# Design review of a minibinder against DinB

The target was the damage-inducible protein DinB.

Target sequence: MKALFQYNWQVRDEWFGALESIPPIELIKERGAGVGSILKTIFHIIDVEYSWMRAMQNEPDIVFRFEDYQDVQALRNLSNELRVEMREFINKWTQEMEYEMVHPSWQDKAFYKGEILRHILVHEVHHIGQLSIWSKEIGIQVISSNFIGRELM

Starting binder sequence: NEFDAYSDDELEAAFRALYNLIRDGKATDEDVARFKRLYEVIKARQDNDEMQDLHRKIFVLYDELQGQ

Structure prediction before any mutation:
């Protein structure tokens, strides 16, 4: 499990690097699919990861305002700050936790923590795929989606 | 309910506007009433990931308002 989060974070950081040179208007431009814009999609990825981590710890959600994160550096700073907590959570992950239940207060049912953890992983991969499509449309270098060759184990 | 005909994008924009008014201490009583009506529509519209995320977010403030 740790290596999959390291992959997602490594890919995310490469996207931050690739997007730094892109005019802000392209980053906020509403596109007809996904979560709306490049910047909004990255914000959503960060927000969902942190929200579900807090839910698994029975903590109330924290609502970040997208309006406060209107450039790549702001999102990079947020991602780095919240990742400290997420990394600590993953480092303490145990086999027993896979089958522990959590009942988010906004939901009518409970979920296994193992299911939530995997949802966080695949959710980011799904949205990174959307970024890859948009990056081709605006002509930026595609970030590799390969897990193989990153030497993560 | 005034938000029944809103698209998903319009619901999200309405959430952001009313949420910020309430958090910034600038909301009127009507703004708060509109926020509660918005909550009911978002809660009922759970047919995609974005609306489920929006429900999670609006619940935080809605629950605070109910708890006084």
């Amino acid at each position: 499990m740790k290596a999959l989060f390291q992959y997602n974070w490594q890919v995310r950081d490469e996207w931050f690097g690739a997007l730094e040179s892109i005019p802000p208007i392209e980053l906020i431009k509403e596109r007809g699919a996904g979560v709306g814009s490049i910047l909004k999609t990255i914000f959503h990825i960060i927000d969902v990861e942190y929200s579900w981590m807090r839910a698994m710890q029975n903590e109330p959600d924290i609502v970040f305002r997208f309006e406060d994160y209107q450039d790549v550096q702001a999102l990079r700073n947020l991602s780095n700050e919240l990742r400290v907590e997420m990394r600590e959570f993953i480092n303490k992950w145990t086999q027993e936790m896979e089958y522990e239940m959590v009942h988010p207060s906004w939901q009518d049912k409970a979920f296994y923590k193992g299911e939530i953890l995997r949802h966080i992983l695949v959710h980011e991969v799904h949205h990174i795929g959307q970024l890859s499509i948009w990056s081709k449309e605006i002509g930026i270098q595609v970030i590799s989606s390969n897990f193989i060759g990153r030497e993560l184990m | 309910n005034e938000f029944d005909a809103y698209s998903d994008d319009e619901l999200e924009a309405a959430f952001r506007a009313l949420y910020n008014l309430i958090r910034d201490g600038k909301a009127t009583d009507e703004d708060v009433a509109r926020f509660k009506r918005l909550y009911e529509v978002i809660k009922a519209r759970q047919d995609n990931d974005e609306m489920q995320d929006l429900h999670r977010k609006i619940f935080v403030l809605y629950d605070e308002l109910q708890g006084q």

Every structure and binding outcome described here was computed, and none was measured.

## Helix 3 and the contact with target R65

Round 1 made the swap Q66E in binder helix 3. Predicted affinity improved over the starting design, and the variant became the incumbent. Neither side chain had a lasting contact with the target. Elsewhere, binder R56 gained a hydrogen bond to target S51, and binder K57 gained one to the backbone of target I62. Any benefit was presumably indirect.

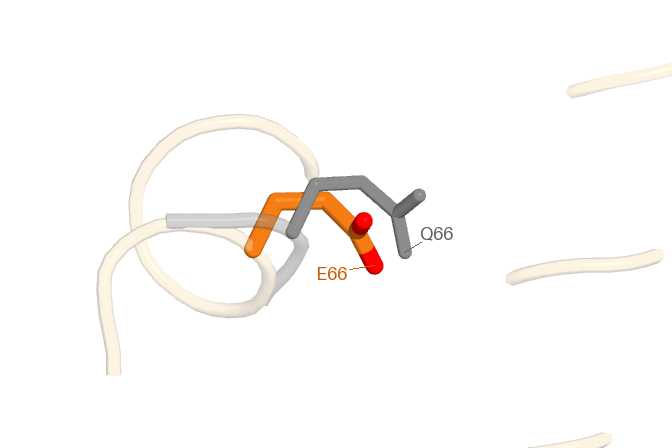
Binder swap Q66E, with the old side chain gray and the new one orange; target residues, blue in close-ups, are too distant to be drawn here. Here and below, any dashes link polar atoms that lie close in one sampled model; the description keeps to bonds found in a majority of the models.

Round 2 combined N20D and R56P, which appeared to impair predicted binding severely. In the incumbent, N20 on helix 1 hydrogen-bonded to target R65 and E67, while R56 on helix 3 bonded to target S51, formed a salt bridge with D61 and lay against W52 and W106. The variant could not be placed reliably and was dropped. Proline probably disturbed the helix as well as removing the arginine's contacts, though neither swap was tested alone.

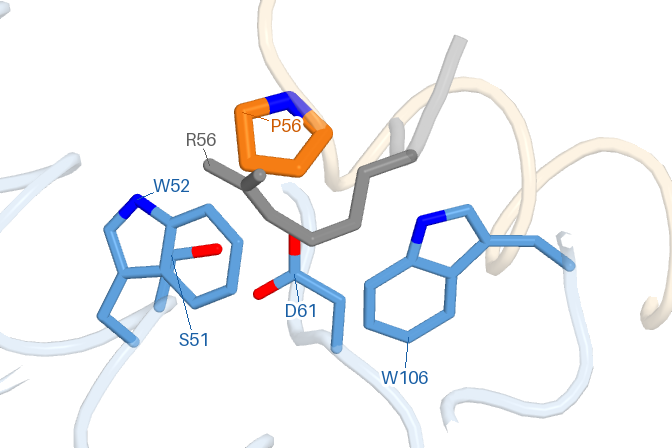
R56P overlaid on the earlier design's pose, with target S51, W52, D61 and W106.

Round 3 tried N20S alone. For this variant, computed binding strength shrank sharply, and the incumbent stayed. Serine only grazed target R65, where asparagine had packed against it and hydrogen-bonded to both R65 and E67. Contacts shifted on helix 3 too: binder K57 lost its salt bridge to target D61, although binder D49 gained hydrogen bonds to target H44 and H127. Serine was probably too short to replace the amide.

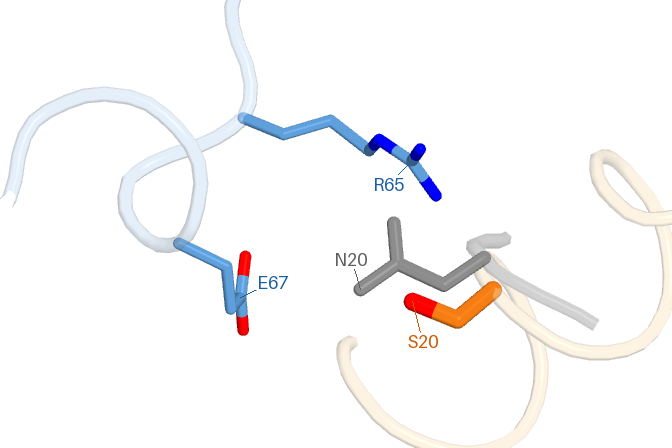
N20S beside target R65 and E67.

Round 4 paired N20M with D53M. Predicted affinity fell far below the incumbent's, and the pair was discarded. Methionine could not reproduce the hydrogen bonds of binder N20. Binder D53 had only brushed target H44, V48 and W52, but with no dependable pose for the variant, it was unclear how a longer, nonpolar side chain sat there or which swap cost more.

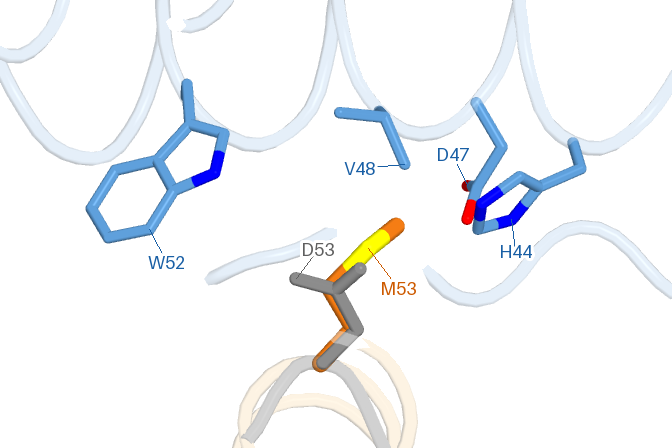
D53M overlaid on the earlier design's pose, with target H44, D47, V48 and W52.

## The target loop from D61 to V63

Round 5 introduced E12L and V60R, which appeared to weaken modelled binding greatly. Binder E12 had formed a salt bridge with target K40, and binder V60 had rested on target D61 and V63. The variant had no convincing placement and was not kept. Leucine removed a complementary charge, and arginine may have been too bulky for the valine's site, despite the acidic D61 nearby.

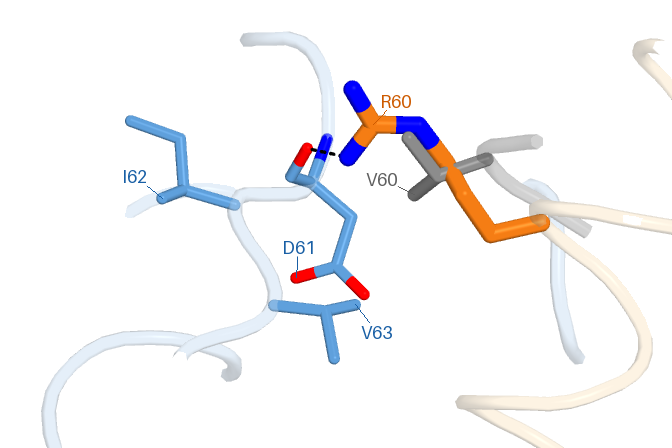
V60R beside target D61, I62 and V63.

Round 6 tried V60R with K57T. For this variant, predicted binding strength dropped steeply, leaving the incumbent in place. Binder K57 had made salt bridges to target D47 and D61, packed against D61 and V63, and bonded to the I62 backbone. Threonine has neither lysine's reach nor its charge. The new pose was uncertain, and although V60R featured in both this round and the previous one, its own effect was never isolated.

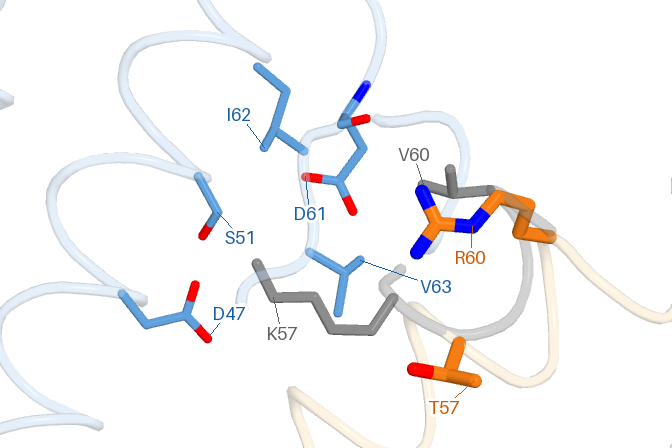
K57T and V60R with target D47, S51, D61, I62 and V63.

## The target helix around H44 and D47

Round 7 made the swaps D9A and D53N. Predicted affinity rose above the incumbent's, and both were carried forward. Binder position 9 had no persistent target contact before or after. At position 53, the aspartate's glancing contacts gave way to an asparagine that packed against target H44 and V48 and hydrogen-bonded to D47. Binder D49 also gained hydrogen bonds to target H44 and H127. A neutral amide can donate a hydrogen bond to a carboxylate that aspartate would repel, which offered a plausible explanation, but a contribution from D9A could not be excluded.

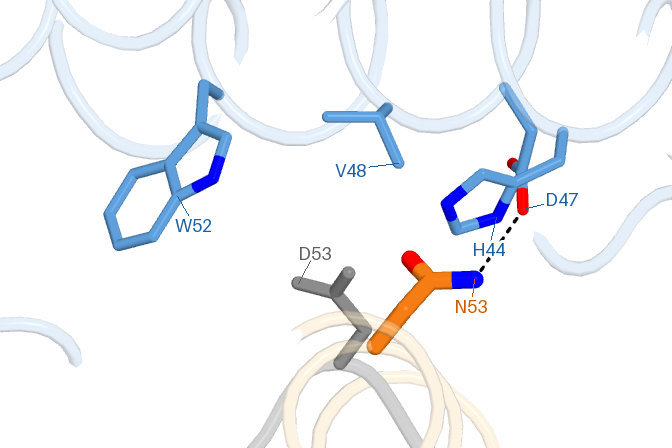
D53N among target H44, D47, V48 and W52.

## The flanking contacts at target R65, W106 and K40

Round 8 combined Y19F and N20D, which appeared to impair predicted binding and were not kept. Binder Y19 had lain against target V63 and R65, whereas phenylalanine retained only V63. Binder D20 formed a salt bridge with target R65 in place of the asparagine's hydrogen bond and packing, but binder D24 lost its own bridge to that arginine. The new charge may simply have displaced an existing partner.

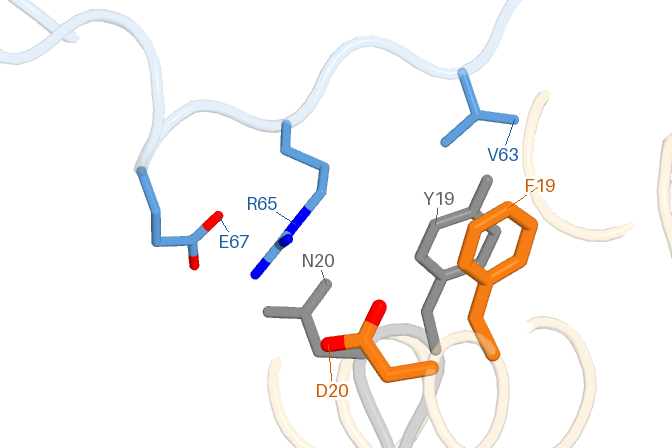
N20D and Y19F with target V63, R65 and E67.

Round 9 tested F59P. For this variant, computed binding strength shrank drastically, so phenylalanine stayed. Its ring had packed against target S105 and W106, and the proline variant yielded no trustworthy pose. Proline both removes the aromatic surface and lacks the backbone NH that a helix uses, so lost packing and a distorted helix 3 were each plausible causes.

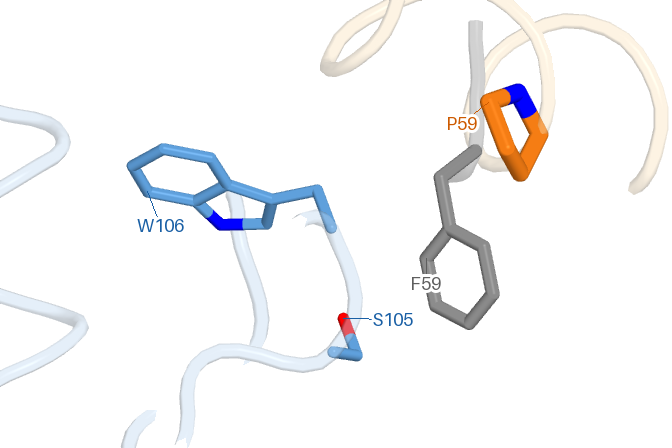
F59P beside target S105 and W106.

Round 10 made the swap E12D. Predicted affinity was about level with that of the incumbent, which was retained. Binder E12 only skimmed target K40 in that design, while the shorter aspartate formed a salt bridge with it. The closer pairing brought no evident gain, suggesting that either acid served here.

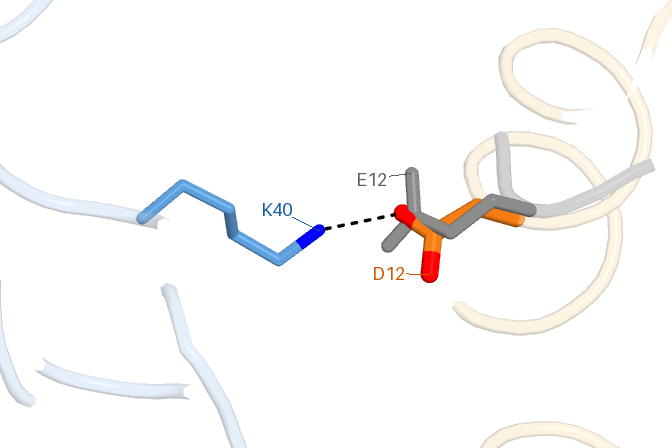
E12D beside target K40.

Round 11 brought in Y19R and N20W, which appeared to damage modelled binding badly and were rejected. Binder R19 traded the tyrosine's packing on target V63 and R65 for a salt bridge with E67, but put its positive charge close to R65. Binder W20 found no stable contact, and binder D24 again lost its bridge to target R65. The new ion pair apparently could not offset the disruption around that arginine.

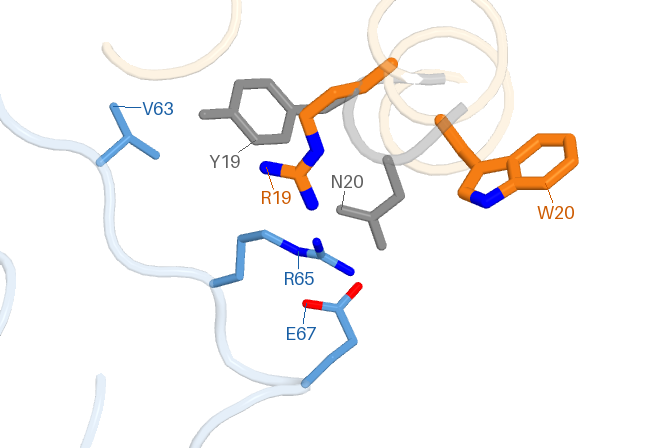
Y19R and N20W with target V63, R65 and E67.

## The surface between target D47 and W106, and positions beyond it

Round 12 paired E50L with R56Y. For this variant, predicted binding strength fell a long way, and the incumbent stood. Binder E50 had rested against target V35, while binder R56 had hydrogen-bonded to target S51 and packed against W52 and W106. No reliable pose emerged. A rigid, neutral ring may have been a poor substitute for a flexible cation beside tryptophans, though E50L could also have contributed.

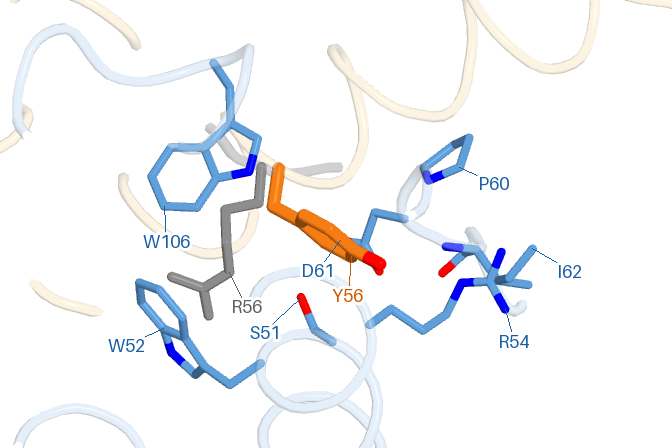
R56Y overlaid on the earlier design's pose, with nearby target residues including S51, W52, D61 and W106.

Round 13 combined R56M and F59M. Expected affinity was greatly diminished, and neither swap was kept. Both original binder residues had leaned on target W106, and the variant's position on the target was unresolved. Methionines still offered nonpolar surface, so the result suggested that this patch needed more, such as the arginine's charge and hydrogen bonding or the phenylalanine's ring.

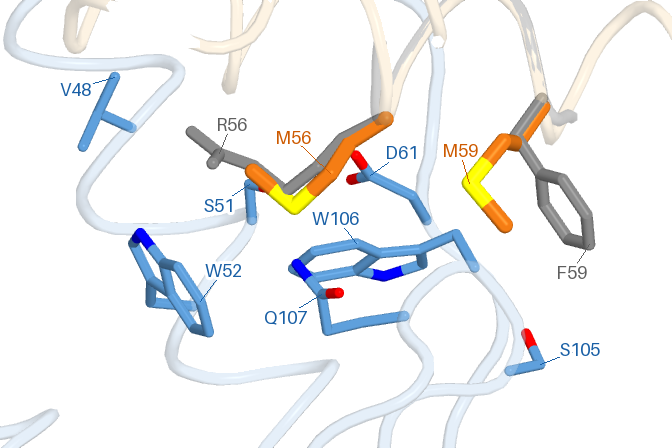
R56M and F59M overlaid on the earlier design's pose, with target residues including S51, W52, D61, S105 and W106.

Round 14 introduced D29P in binder helix 2 and D63K in helix 3. Together they appeared to improve predicted binding, giving a new incumbent. Neither position held a steady target contact before or after. Elsewhere, binder E50 gained packing against target G34, and binder R56 gained a hydrogen bond to the backbone of target I62. A less negative binder might have suited the target's acidic patch, but the contacts did not establish a cause or separate the swaps.

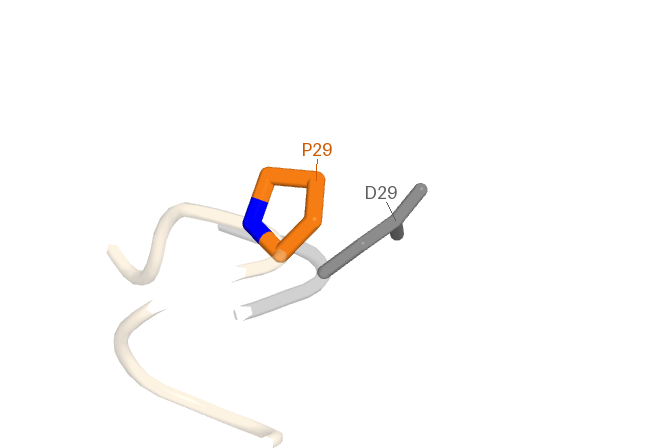
D29P, with no target residue near enough to be drawn.

Round 15 tested R56E alone. For this variant, computed binding strength shrank severely, and arginine was retained. In the incumbent, R56 formed salt bridges with target D47 and D61, hydrogen-bonded to S51 and the I62 backbone, and packed against S51, D61 and W106. The variant could not be positioned with confidence. Glutamate would probably have been repelled by both aspartates, and it could not donate the arginine's hydrogen bonds.

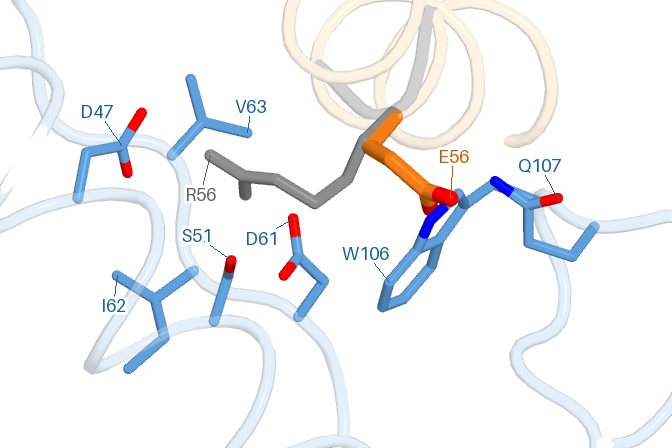
R56E overlaid on the earlier design's pose, with target residues including D47, S51, D61, I62 and W106.

Round 16 made the swaps N53D and K57Q. Predicted affinity dropped far below the incumbent's, and both were discarded. Binder D53 still touched target H44, but lost the asparagine's V48 packing and faced D47 with a like charge instead of a hydrogen bond. Binder Q57 kept the lysine's contact with target V63 but not its salt bridge to D47. Hydrogen bonds from binder N20 to target E67 and from binder R56 to target I62 also disappeared. Both swaps seemed to leave target D47 less well matched.

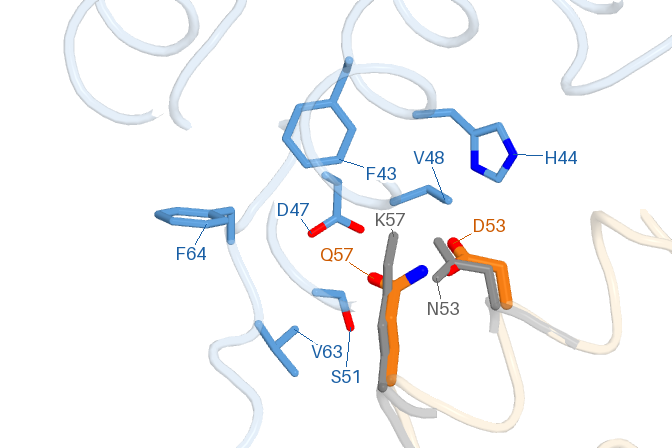
N53D and K57Q with target residues including H44, D47, V48 and V63.

Round 17 tried R56L, which appeared to impair predicted binding heavily and was not adopted. Leucine still packed against target D61 and W106 but made none of the arginine's salt bridges or hydrogen bonds. Binder K57 picked up polar contacts with target S51 and D61, while binder E50 came away from target G34. Packing alone was evidently insufficient at position 56, even with the neighboring lysine taking over some partners.

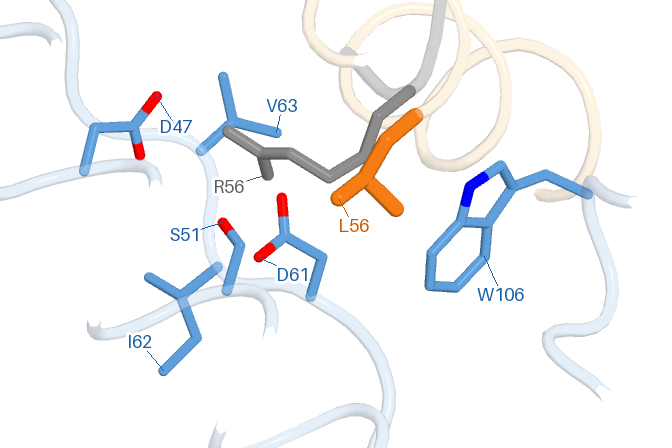
R56L with target D47, S51, D61, I62, V63 and W106.

Round 18 paired N53D with K57Y. For this variant, modelled binding strength was much lower, and the incumbent remained. Binder N53 had hydrogen-bonded to target D47, and binder K57 had formed a salt bridge with it while resting on target V63. There was no credible new pose to inspect, but as in round 16, removing both of these partners for D47 and adding a nearby acid was a likely explanation.

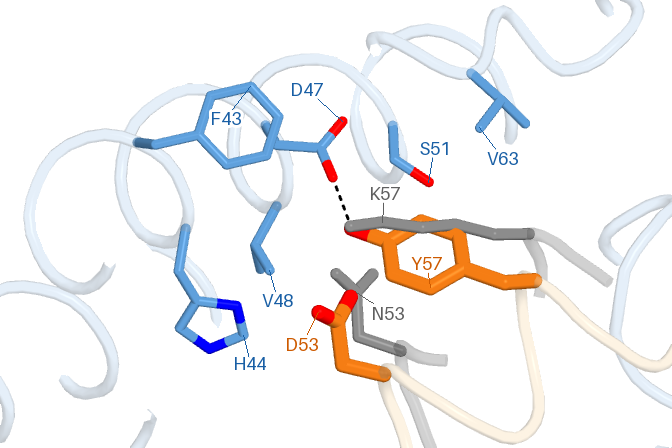
N53D and K57Y overlaid on the earlier design's pose, with target residues including H44, D47, V48 and V63.

## The interface as a whole

The best design was the incumbent from round 14, carrying D9A, D29P, D53N, D63K and Q66E. Its predicted binding was far better than the starting design's, and its interface was modelled with confidence.

Final binder sequence: NEFDAYSDAELEAAFRALYNLIRDGKATPEDVARFKRLYEVIKARQDNDEMQNLHRKIFVLYKELEGQ

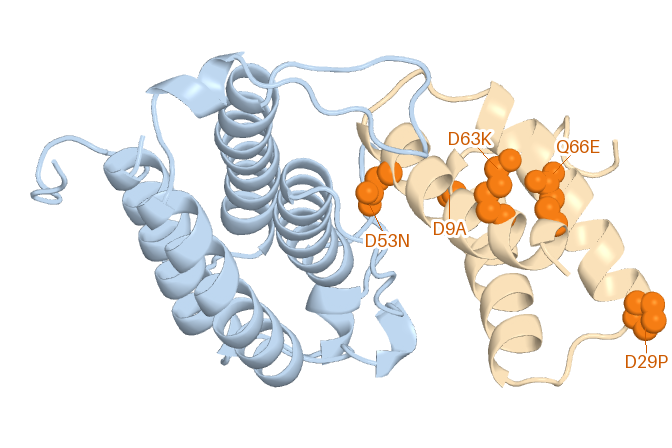
The whole final complex, with the target pale blue, the binder pale orange and side chains that differ from the start shown as orange spheres.

The predictions favored a binder whose helix 3 met target D47 and D61 with positive charges and hydrogen-bond donors. Arginine at 56 had the clearest support, accompanied by lysine at 57 and a neutral amide at 53, both judged only through paired swaps. Around them, binder F59 and H55 lay against target W106, a compact V60 rested on target D61 and V63, and binder D49 hydrogen-bonded to target H44, H123 and H127.

On helix 1, the predictions favored Y19, N20 and D24 gathered around target R65, and accepted either acid at position 12 opposite target K40. Positions outside the interface also mattered as candidates, since every predicted gain included a swap at one. The outcomes argued against proline in the contact stretch of helix 3, an acid or a purely nonpolar side chain at 56, and serine at 20. With less certainty, they also disfavored an acid at 53, loss of the charge at 57, bulky residues at 20, and arginine at 19 or 60.